# A nanobody against a DUF3617 family protein

The target is a DUF3617 family protein from a Verrucomicrobiota bacterium.

Target sequence: MNLNPGYIWKRGWAVLVLCMLALGSASARAGDFKFEAQLVWATDDEKSPDNKHKPVDEETRKVFENLPLKWKHFFEVKRETSTVSKGGSKKMAMSERCSIEIRHIEGQKFEVTLFGSKDKVCSKQTQTLEKGKSLVVGGNAPNKTAWLVVLKRIE

Starting nanobody, numbered sequentially along the chain: QVQLVESGGGLVQAGGSLRLSCTASGRTISDWSVAWFRQAPGKEREFLATVYGGDGSTYYMDSVKGRFTISRDKGKNTVYLQMDSLKPEDTAVYYCTAADEGEFINIYWGQGTQVTVSS

Co-folded model of the target and the binder:
């Protein structure tokens, strides 16, 4: 007799339990998008006045070579990563006076807000950002310099 | 929100001419710096020319100097790339990018327009 009730029960229950567990676990979500934000100081001077400010790496230099910017030299001040959930948002403090917020709109479209001192909105733009693509926002600073944020989608 | 749109691409015979246009929706770009780039299949993106927003000065790469002219029509909120004496090696997707250098700095890119130069 190959029709063992216990065997049928094991198959039936195992399948049901796996389906119920799979359905239950489908509600758990991690962030869907990963971004790297880089705070950059832009100047026409060949040297940074602060030795903690390193020249930008080659990948970042290529980003600026493709842009119609007037500064000749770029120095990395800070680099941070963060994750944005689908439909969610994340705000990163880049300095005491500069923050950037990323909000997912739909698909690969994001709203990016640059905040200055006291959370003054300095820039707000909506862009489609595919994996590996960057955008640049920033503000002018004294002595014909600027602070730029390079925001790259890495996942 | 600002979107840049390129137009005016197409198929042209060697020695021919095309004029590309770069426009923006939602904002005036008449005082912005605008640059043209191109990218052929399998190659890196190549800078071609810039018109700066301040004094309207221009800059050209040697490969296109004398053949390409960048210009601005403030009334139509448009930047042009006039391409003359086209060669098969000019075949590429052409992109404009614009830098808003007013109180804040914002950089925008277009999606590109195809230019094909046949022998």
């Amino acid at each position: 007799m190959n029709l063992n009730p216990g065997y049928i029960w094991k198959r039936g229950w195992a399948v049901l339990v796996l389906c119920m567990l799979a359905l239950g676990s489908a509600s758990a979500r991690a962030g869907d998008f990963k971004f790297e934000a880089q705070l950059v100081w832009a100047t026409d001077d060949e040297k940074s006045p602060d030795n903690k400010h390193k020249p930008v790496d080659e990948e970042t230099r290529k980003v600026f070579e493709n842009l119609p910017l007037k500064w000749k030299h770029f120095f990395e001040v800070k680099r941070e990563t963060s994750t944005v959930s689908k439909g969610g948002s994340k705000k990163m403090a880049m300095s005491e006076r500069c923050s950037i917020e990323i909000r997912h709109i739909e698909g690969q479209k994001f709203e990016v807000t640059l905040f200055g001192s006291k959370d003054k909105v300095c820039s707000k733009q909506t862009q489609t950002l595919e994996k590996g693509k960057s955008l640049v926002v920033g503000g002018n600073a004294p002595n014909k310099t600027a602070w730029l944020v390079v925001l790259k989608r890495i996942e | 929100q600002v979107q840049l749109v390129e137009s005016g691409g197409g198929l042209v015979q060697a020695g021919g001419s095309l004029r590309l246009s770069c426009t923006a929706s939602g904002r005036t770009i008449s005082d912005w710096s605008v640059a043209w780039f191109r990218q052929a299949p399998g190659k890196e993106r190549e800078f071609l020319a810039t018109v700066y927003g301040g004094d309207g000065s221009t800059y050209y790469m040697d490969s296109v100097k004398g053949r390409f002219t960048i210009s601005r029509d403030k009334g139509k909120n448009t930047v042009y790339l006039q391409m003359d004496s086209l060669k098969p090696e000019d075949t590429a997707v052409y992109y404009c990018t614009a830098a808003d250098e007013g109180e804040f700095i914002n950089i925008y890119w277009g999606q590109g327009t195809q230019v094909t130069v046949s022998s």

Every structure and every effect on binding described here is computed, not measured.

## The CDR1 and CDR3 loops

Round 1 makes D31T + N106Y, in the binder's CDR1 and CDR3, and the pair is predicted to be deleterious. The model cannot place either the starting nanobody or this variant reliably on the target, so there are no contacts to explain the result. The starting sequence stays.

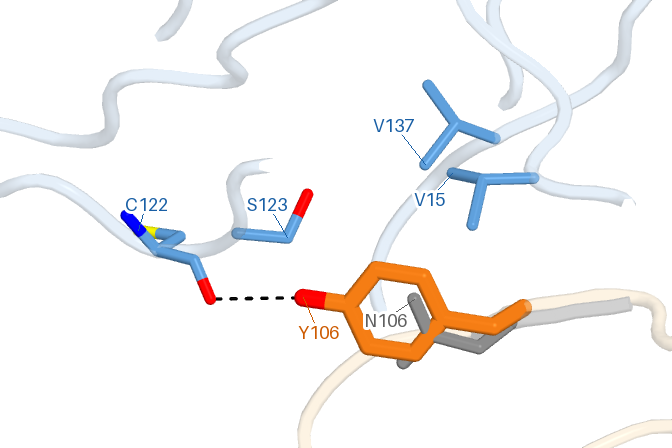
N106Y near target C122, S123 and V137, with the old binder laid onto the new pose; the old side chain is gray, the new one orange and target residues blue. Each close-up shows one of several predicted models, with close polar atoms joined by dashes; a bond that most other predictions lack is treated as absent in the text.

Round 2 tries E103Y + Y108L, both in CDR3, and the predicted effect is negative. An acid becomes an aromatic and an aromatic becomes aliphatic, but the pose remains uncertain and offers no explanation. Neither substitution is kept.

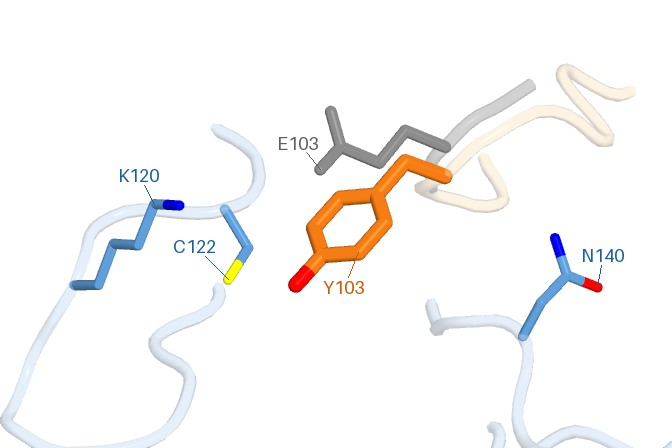
E103Y with target K120, C122 and N140.

Round 3 combines W32F in CDR1 with E101Q in CDR3, and the variant is far more likely to bind, by the model. A well-defined complex appears. Binder Q101 lies against target L69 and K70, hydrogen-bonds to the backbone of P68 and K70, and reaches K70 through its own main chain too. An amide can donate hydrogen bonds to backbone carbonyls, which a carboxylate cannot, so glutamine plausibly suits this loop. F32 has no persistent target contact, but it could shape the binder's loops, and the credit cannot be divided. Both carry forward in the best design so far.

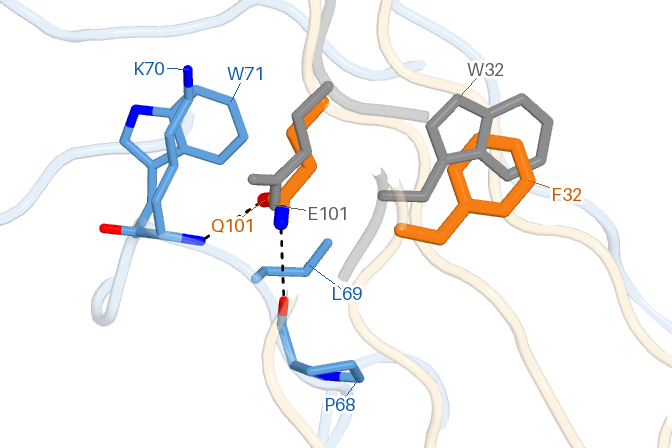
E101Q + W32F, with target P68, L69, K70 and W71.

## The middle of CDR3

Round 4 takes CDR3's N106Y alone, and it is predicted to be strongly deleterious. Binder N106 hydrogen-bonds to Q125 on a target strand; with tyrosine, the whole pose becomes unreliable. I infer that this spot suits a compact amide better than a large ring. N106 stays.

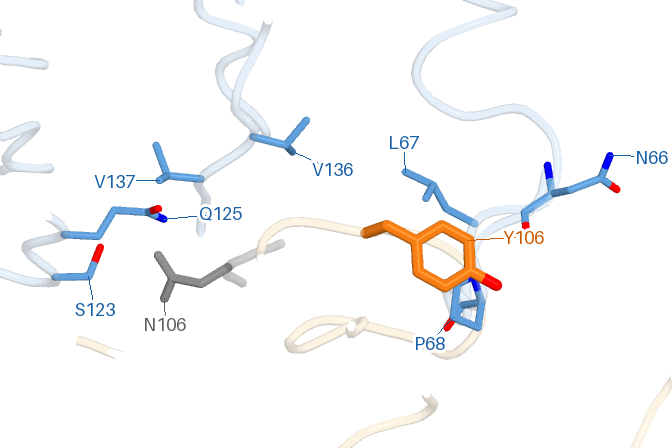
N106Y near target S123, Q125 and V137, with the variant laid onto the earlier design's pose.

In round 5, Q101E + F104Y in CDR3 has a strongly negative predicted effect. Binder Q101 holds the target's P68–K70 loop and F104 rests against target C122, but the variant has no dependable placement. Losing the amide donor or adding a hydroxyl to a nonpolar contact could each be responsible. Both are discarded.

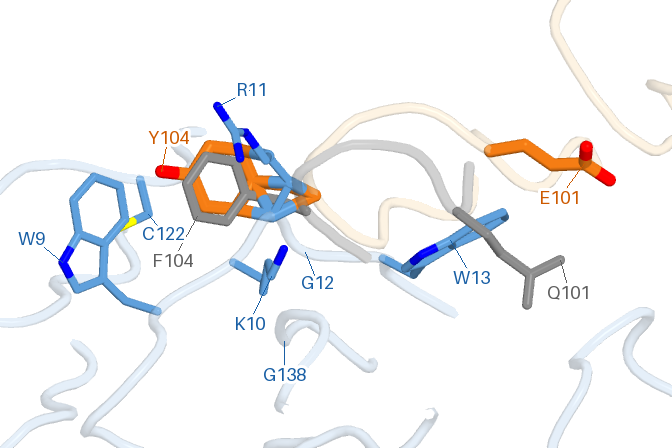
Q101E + F104Y, with target W9 to W13, C122 and G138.

Round 6 changes only that CDR3 phenylalanine, F104R, and the variant is much less likely to bind, by the model. The ring that covers target C122 gives way to a flexible cation, and the defined pose is lost. This patch probably prefers a hydrophobic partner, so F104 remains.

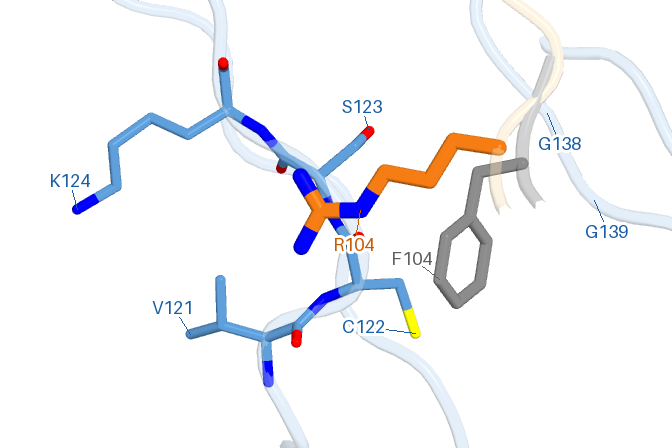
F104R near target C122, S123, G138 and G139, with the variant laid onto the earlier design's pose.

Round 7 moves one residue back in CDR3 with E103R, which is predicted to be beneficial. Both glutamate and arginine hydrogen-bond through their main chain to target N140. Arginine also puts a positive charge near target K120, so local electrostatics do not explain the gain.

The wider interface shifts, however. Binder V2 and Q3 gain hydrogen bonds to target Q127 and T126, and binder F37 moves from target N66 to V63, while binder S33 and A35 ease away from target P68. That reseating may be the benefit. R103 joins the best design so far.

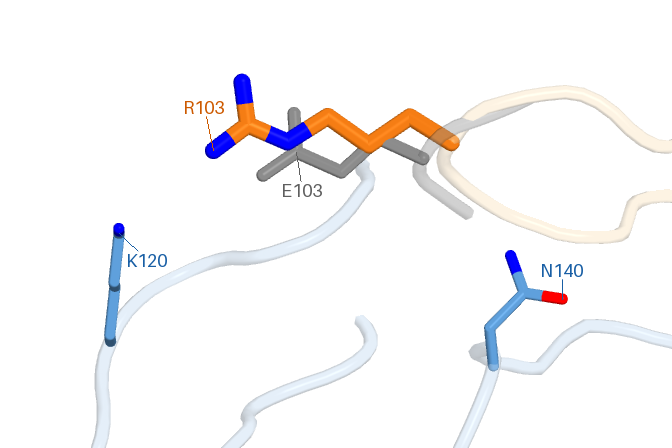
E103R with target K120 and N140.

## Position 33 and the span of CDR3

Round 8 pairs S33Y in CDR1 with F104S in CDR3, and the predicted effect is strongly negative. Binder S33 only grazes target L67 and P68, whereas tyrosine leans firmly on P68. At 104, serine merely brushes the target's C122, which phenylalanine covers. Binder W109 gains contact with target L135 and V136, but binder Q1 and Q3 lose their hydrogen bonds to the target's T126 backbone, as does binder T50 to N66. Added bulk at one site and lost bulk at the other may both contribute. The pair is dropped.

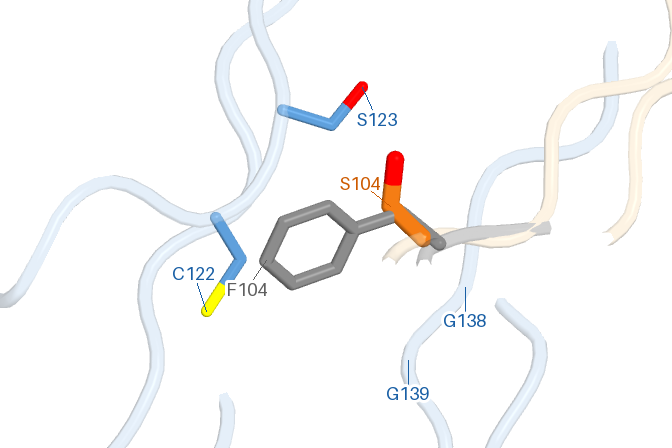
F104S with target C122, S123, G138 and G139.

Round 9 brings Q101M in CDR3, predicted to be highly deleterious. Methionine is about as long as glutamine but cannot reproduce its side-chain hydrogen bonds to the backbone of target P68 and K70, and no convincing complex results. As a lone substitution, it suggests that filling the space is not enough and the amide itself matters. Q101 stays.

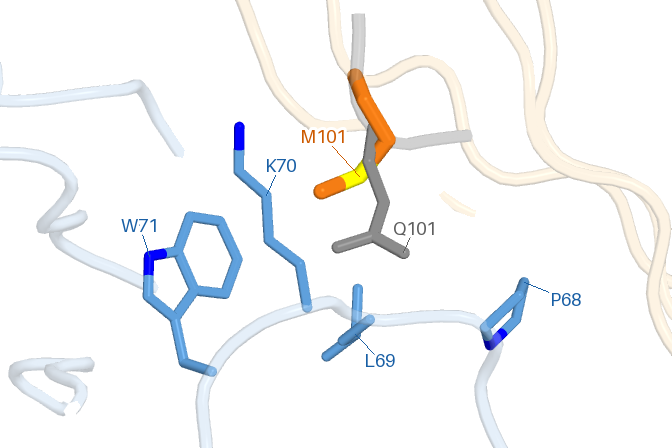
Q101M with target P68, L69, K70 and W71.

With round 10, S33P in CDR1 + Y108R in CDR3, the nanobody is far less likely to bind, by the model. Both original contacts are light: binder S33 with target L67 and P68, and binder Y108 with target Q125 and Q127. Their loss hardly explains why the pose becomes uncertain, though proline could distort CDR1. Neither is retained.

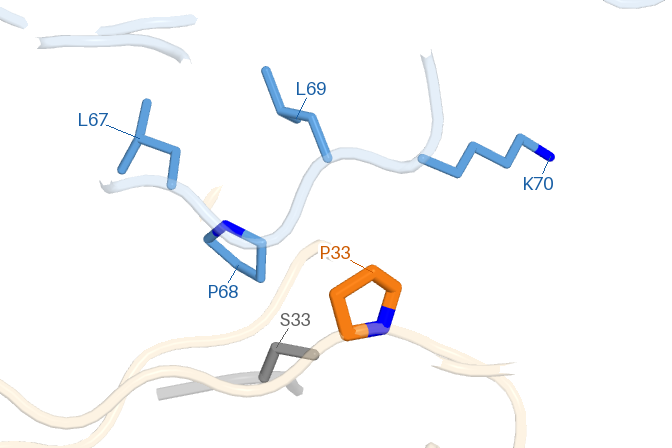
S33P with target L67, P68, L69 and K70.

Round 11 makes N106H + Y108T in CDR3, and the predicted effect is sharply negative. Histidine trades asparagine's hydrogen bond to target Q125 for one to S123, and also lies against V137. T108, like the tyrosine, only skims target Q125 and Q127. Binder W109 picks up target S134 and V136, but the salt bridge from binder R45 to target E59 disappears. The new contacts apparently fail to repay those lost, though neither substitution can be singled out. Both are set aside.

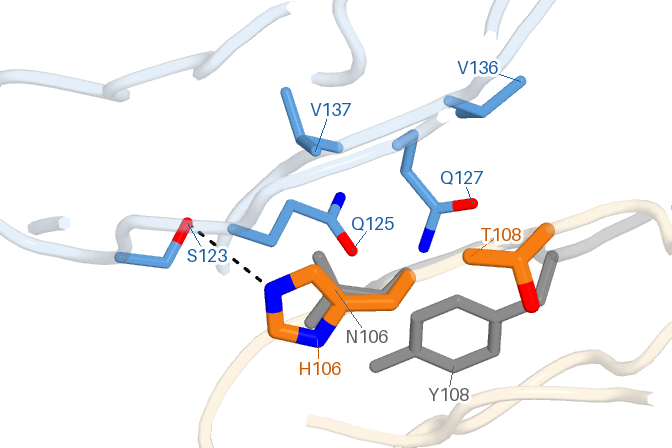
N106H + Y108T, with target S123, Q125, Q127, V136 and V137.

Round 12 alters CDR3 neighbours, I105F + N106D, and is predicted to be strongly deleterious. Binder I105 nestles among target W71, G138, G139 and L148 and pairs its backbone with G138, while binder N106 bonds to target Q125. The variant has no trustworthy pose. Phenylalanine may overfill the hollow, or aspartate may miss the amide's donor group. The best design so far is unchanged.

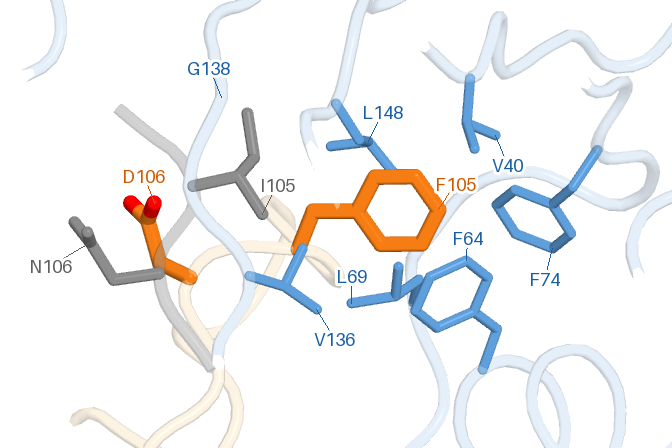
I105F + N106D near target F64, L69, V136, G138 and L148, with the variant laid onto the earlier design's pose.

In round 13, CDR3's G102Y makes the design much less likely to bind, by the model. The main-chain hydrogen bond to target N140 survives, and the ring adds no contact of its own. Binder S33 and A99 settle against target P68 and binder F37 against N66, while binder Q1 and V2 lose their hold on target T126 and Q127. This partly reverses the shift of round 7, perhaps because the loop needs glycine's small size or backbone freedom. G102 stays.

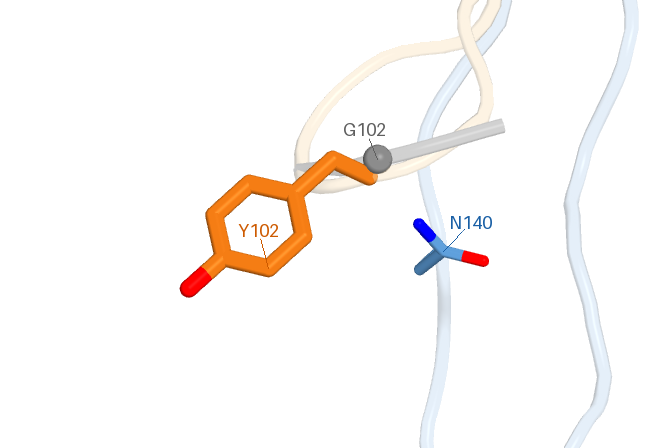
G102Y with target N140.

## The CDR1 rim and the CDR3 contact face

Round 14 tries D31T in CDR1 by itself, and the predicted effect is positive. Neither residue touches the target consistently; the change at the interface is that binder T50, in CDR2, now rests against target L67. Any benefit is presumably indirect, through loop shape or the removed charge. The same substitution was in the unfavourable pair of round 1, on a different background, so a poor pair need not condemn both members. T31 enters the best design so far.

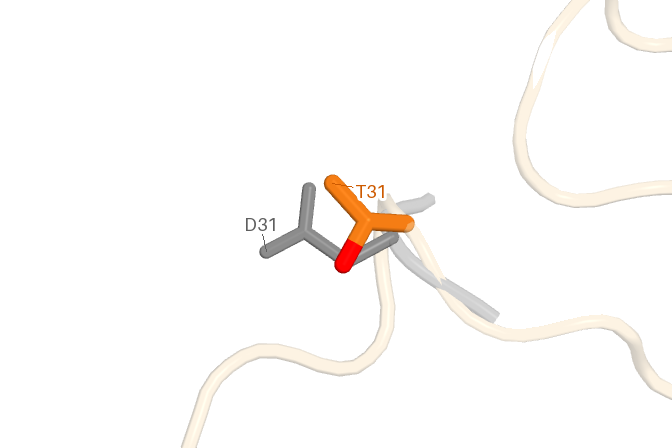
D31T, with no target residue close enough to be drawn.

Round 15 puts R103W into CDR3, and it is predicted to be severely deleterious. Binder R103 bonds to target N140 through its main chain, which tryptophan could do in principle, yet the model no longer settles on a pose. Since glutamate and arginine both support a defined complex, this position may suit a flexible polar side chain better than an aromatic one. R103 is kept.

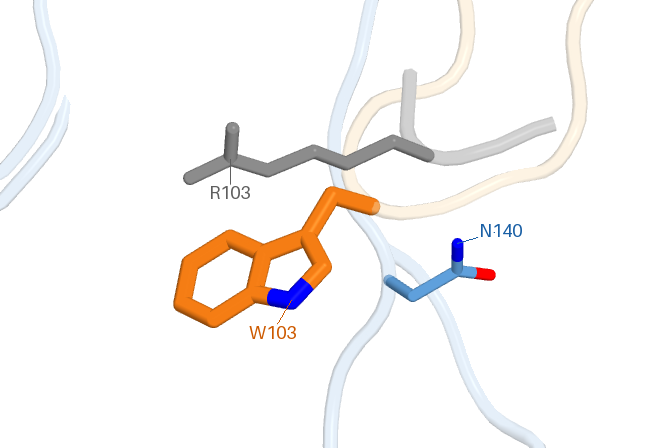
R103W with target N140.

Round 16 makes Q101E + I105V in CDR3, with a large negative predicted effect. Glutamate removes the amide that binder Q101 offers the target's P68–K70 backbone, and valine shortens the side chain that meets target W71, G138 and L148. The placement becomes unreliable. Both changes are conservative in shape, which hints at an exacting fit, although either could be the cause. Neither carries forward.

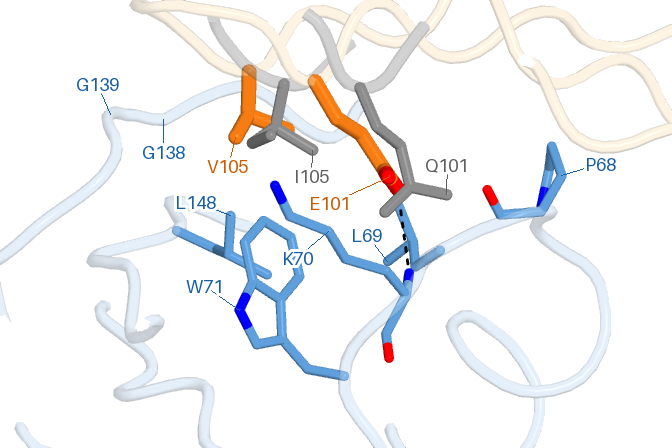
I105V + Q101E, with target P68 to W71, G138, G139 and L148.

Round 17 introduces S33W in CDR1, leaving the nanobody far less likely to bind, by the model. Tryptophan presses against target P68, which serine only grazes, but binder T50 loses both its hydrogen bond to the target's N66 backbone and its contact with L67. That bond also vanished in the S33Y variant, so a large ring here probably props CDR2 away from the target's helix. S33 remains.

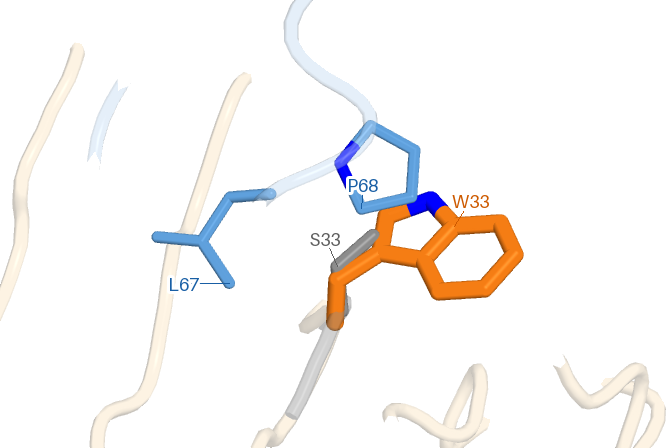
S33W with target L67 and P68.

Round 18 combines F104T + Y108Q in CDR3, and the pair is predicted to be strongly deleterious. Binder F104 lies against target C122, and Y108 by now lies against target Q125. With both rings replaced by smaller polar groups, the pose is undefined. This fits the other results at 104, though Y108Q may contribute. Both are rejected.

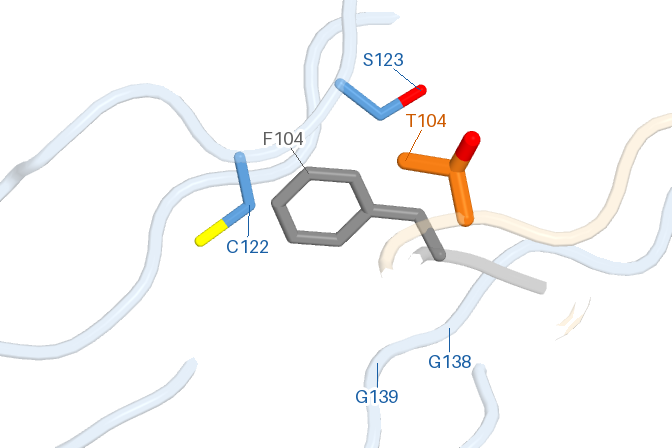
F104T with target C122, S123, G138 and G139.

## What the target wants from a binder

The best design overall carries D31T + W32F + E101Q + E103R. By the model, it is far more likely to bind than the start, and its interface is confidently placed.

Final sequence: QVQLVESGGGLVQAGGSLRLSCTASGRTISTFSVAWFRQAPGKEREFLATVYGGDGSTYYMDSVKGRFTISRDKGKNTVYLQMDSLKPEDTAVYYCTAADQGRFINIYWGQGTQVTVSS

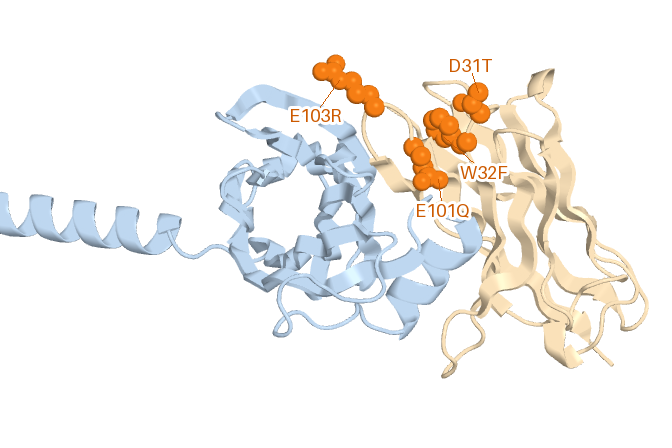
The whole final complex, with the target pale blue, the binder pale orange and the side chains that differ from the start as orange spheres.

The predictions favor a CDR3 that bridges the target's P68–W71 loop and its neighbouring strands. They prefer glutamine at binder 101 for the loop backbone, glycine at 102 and arginine at 103 beside target N140, phenylalanine at 104 over target C122, and asparagine at 106 for target Q125. Binder I105 and I107 pair their backbones with target G138 and V136 and supply hydrophobic bulk, I105 to target W71 and L148, and I107 to F64, L67 and L69. I107 is never varied, and I105 and Y108 change only in pairs, so their preferences are less certain.

The rest of the nanobody supports this core in the model. Its first three residues hold target Q125–Q127, its E44 and R45 form salt bridges with target K62 and E59, and its F37, F47, T50, Y52 and W109 line the target's V63–P68 stretch. In CDR1, the predictions favor T31 and a small serine at 33, with F32 supported only in combination with Q101.

They disfavor large rings at binder positions 33, 102, 103 and 106, loss of the amide at 101, and polar or charged replacements at 104. Added contact with target P68 is a poor trade when it costs the binder's hydrogen bonds to N66 or T126.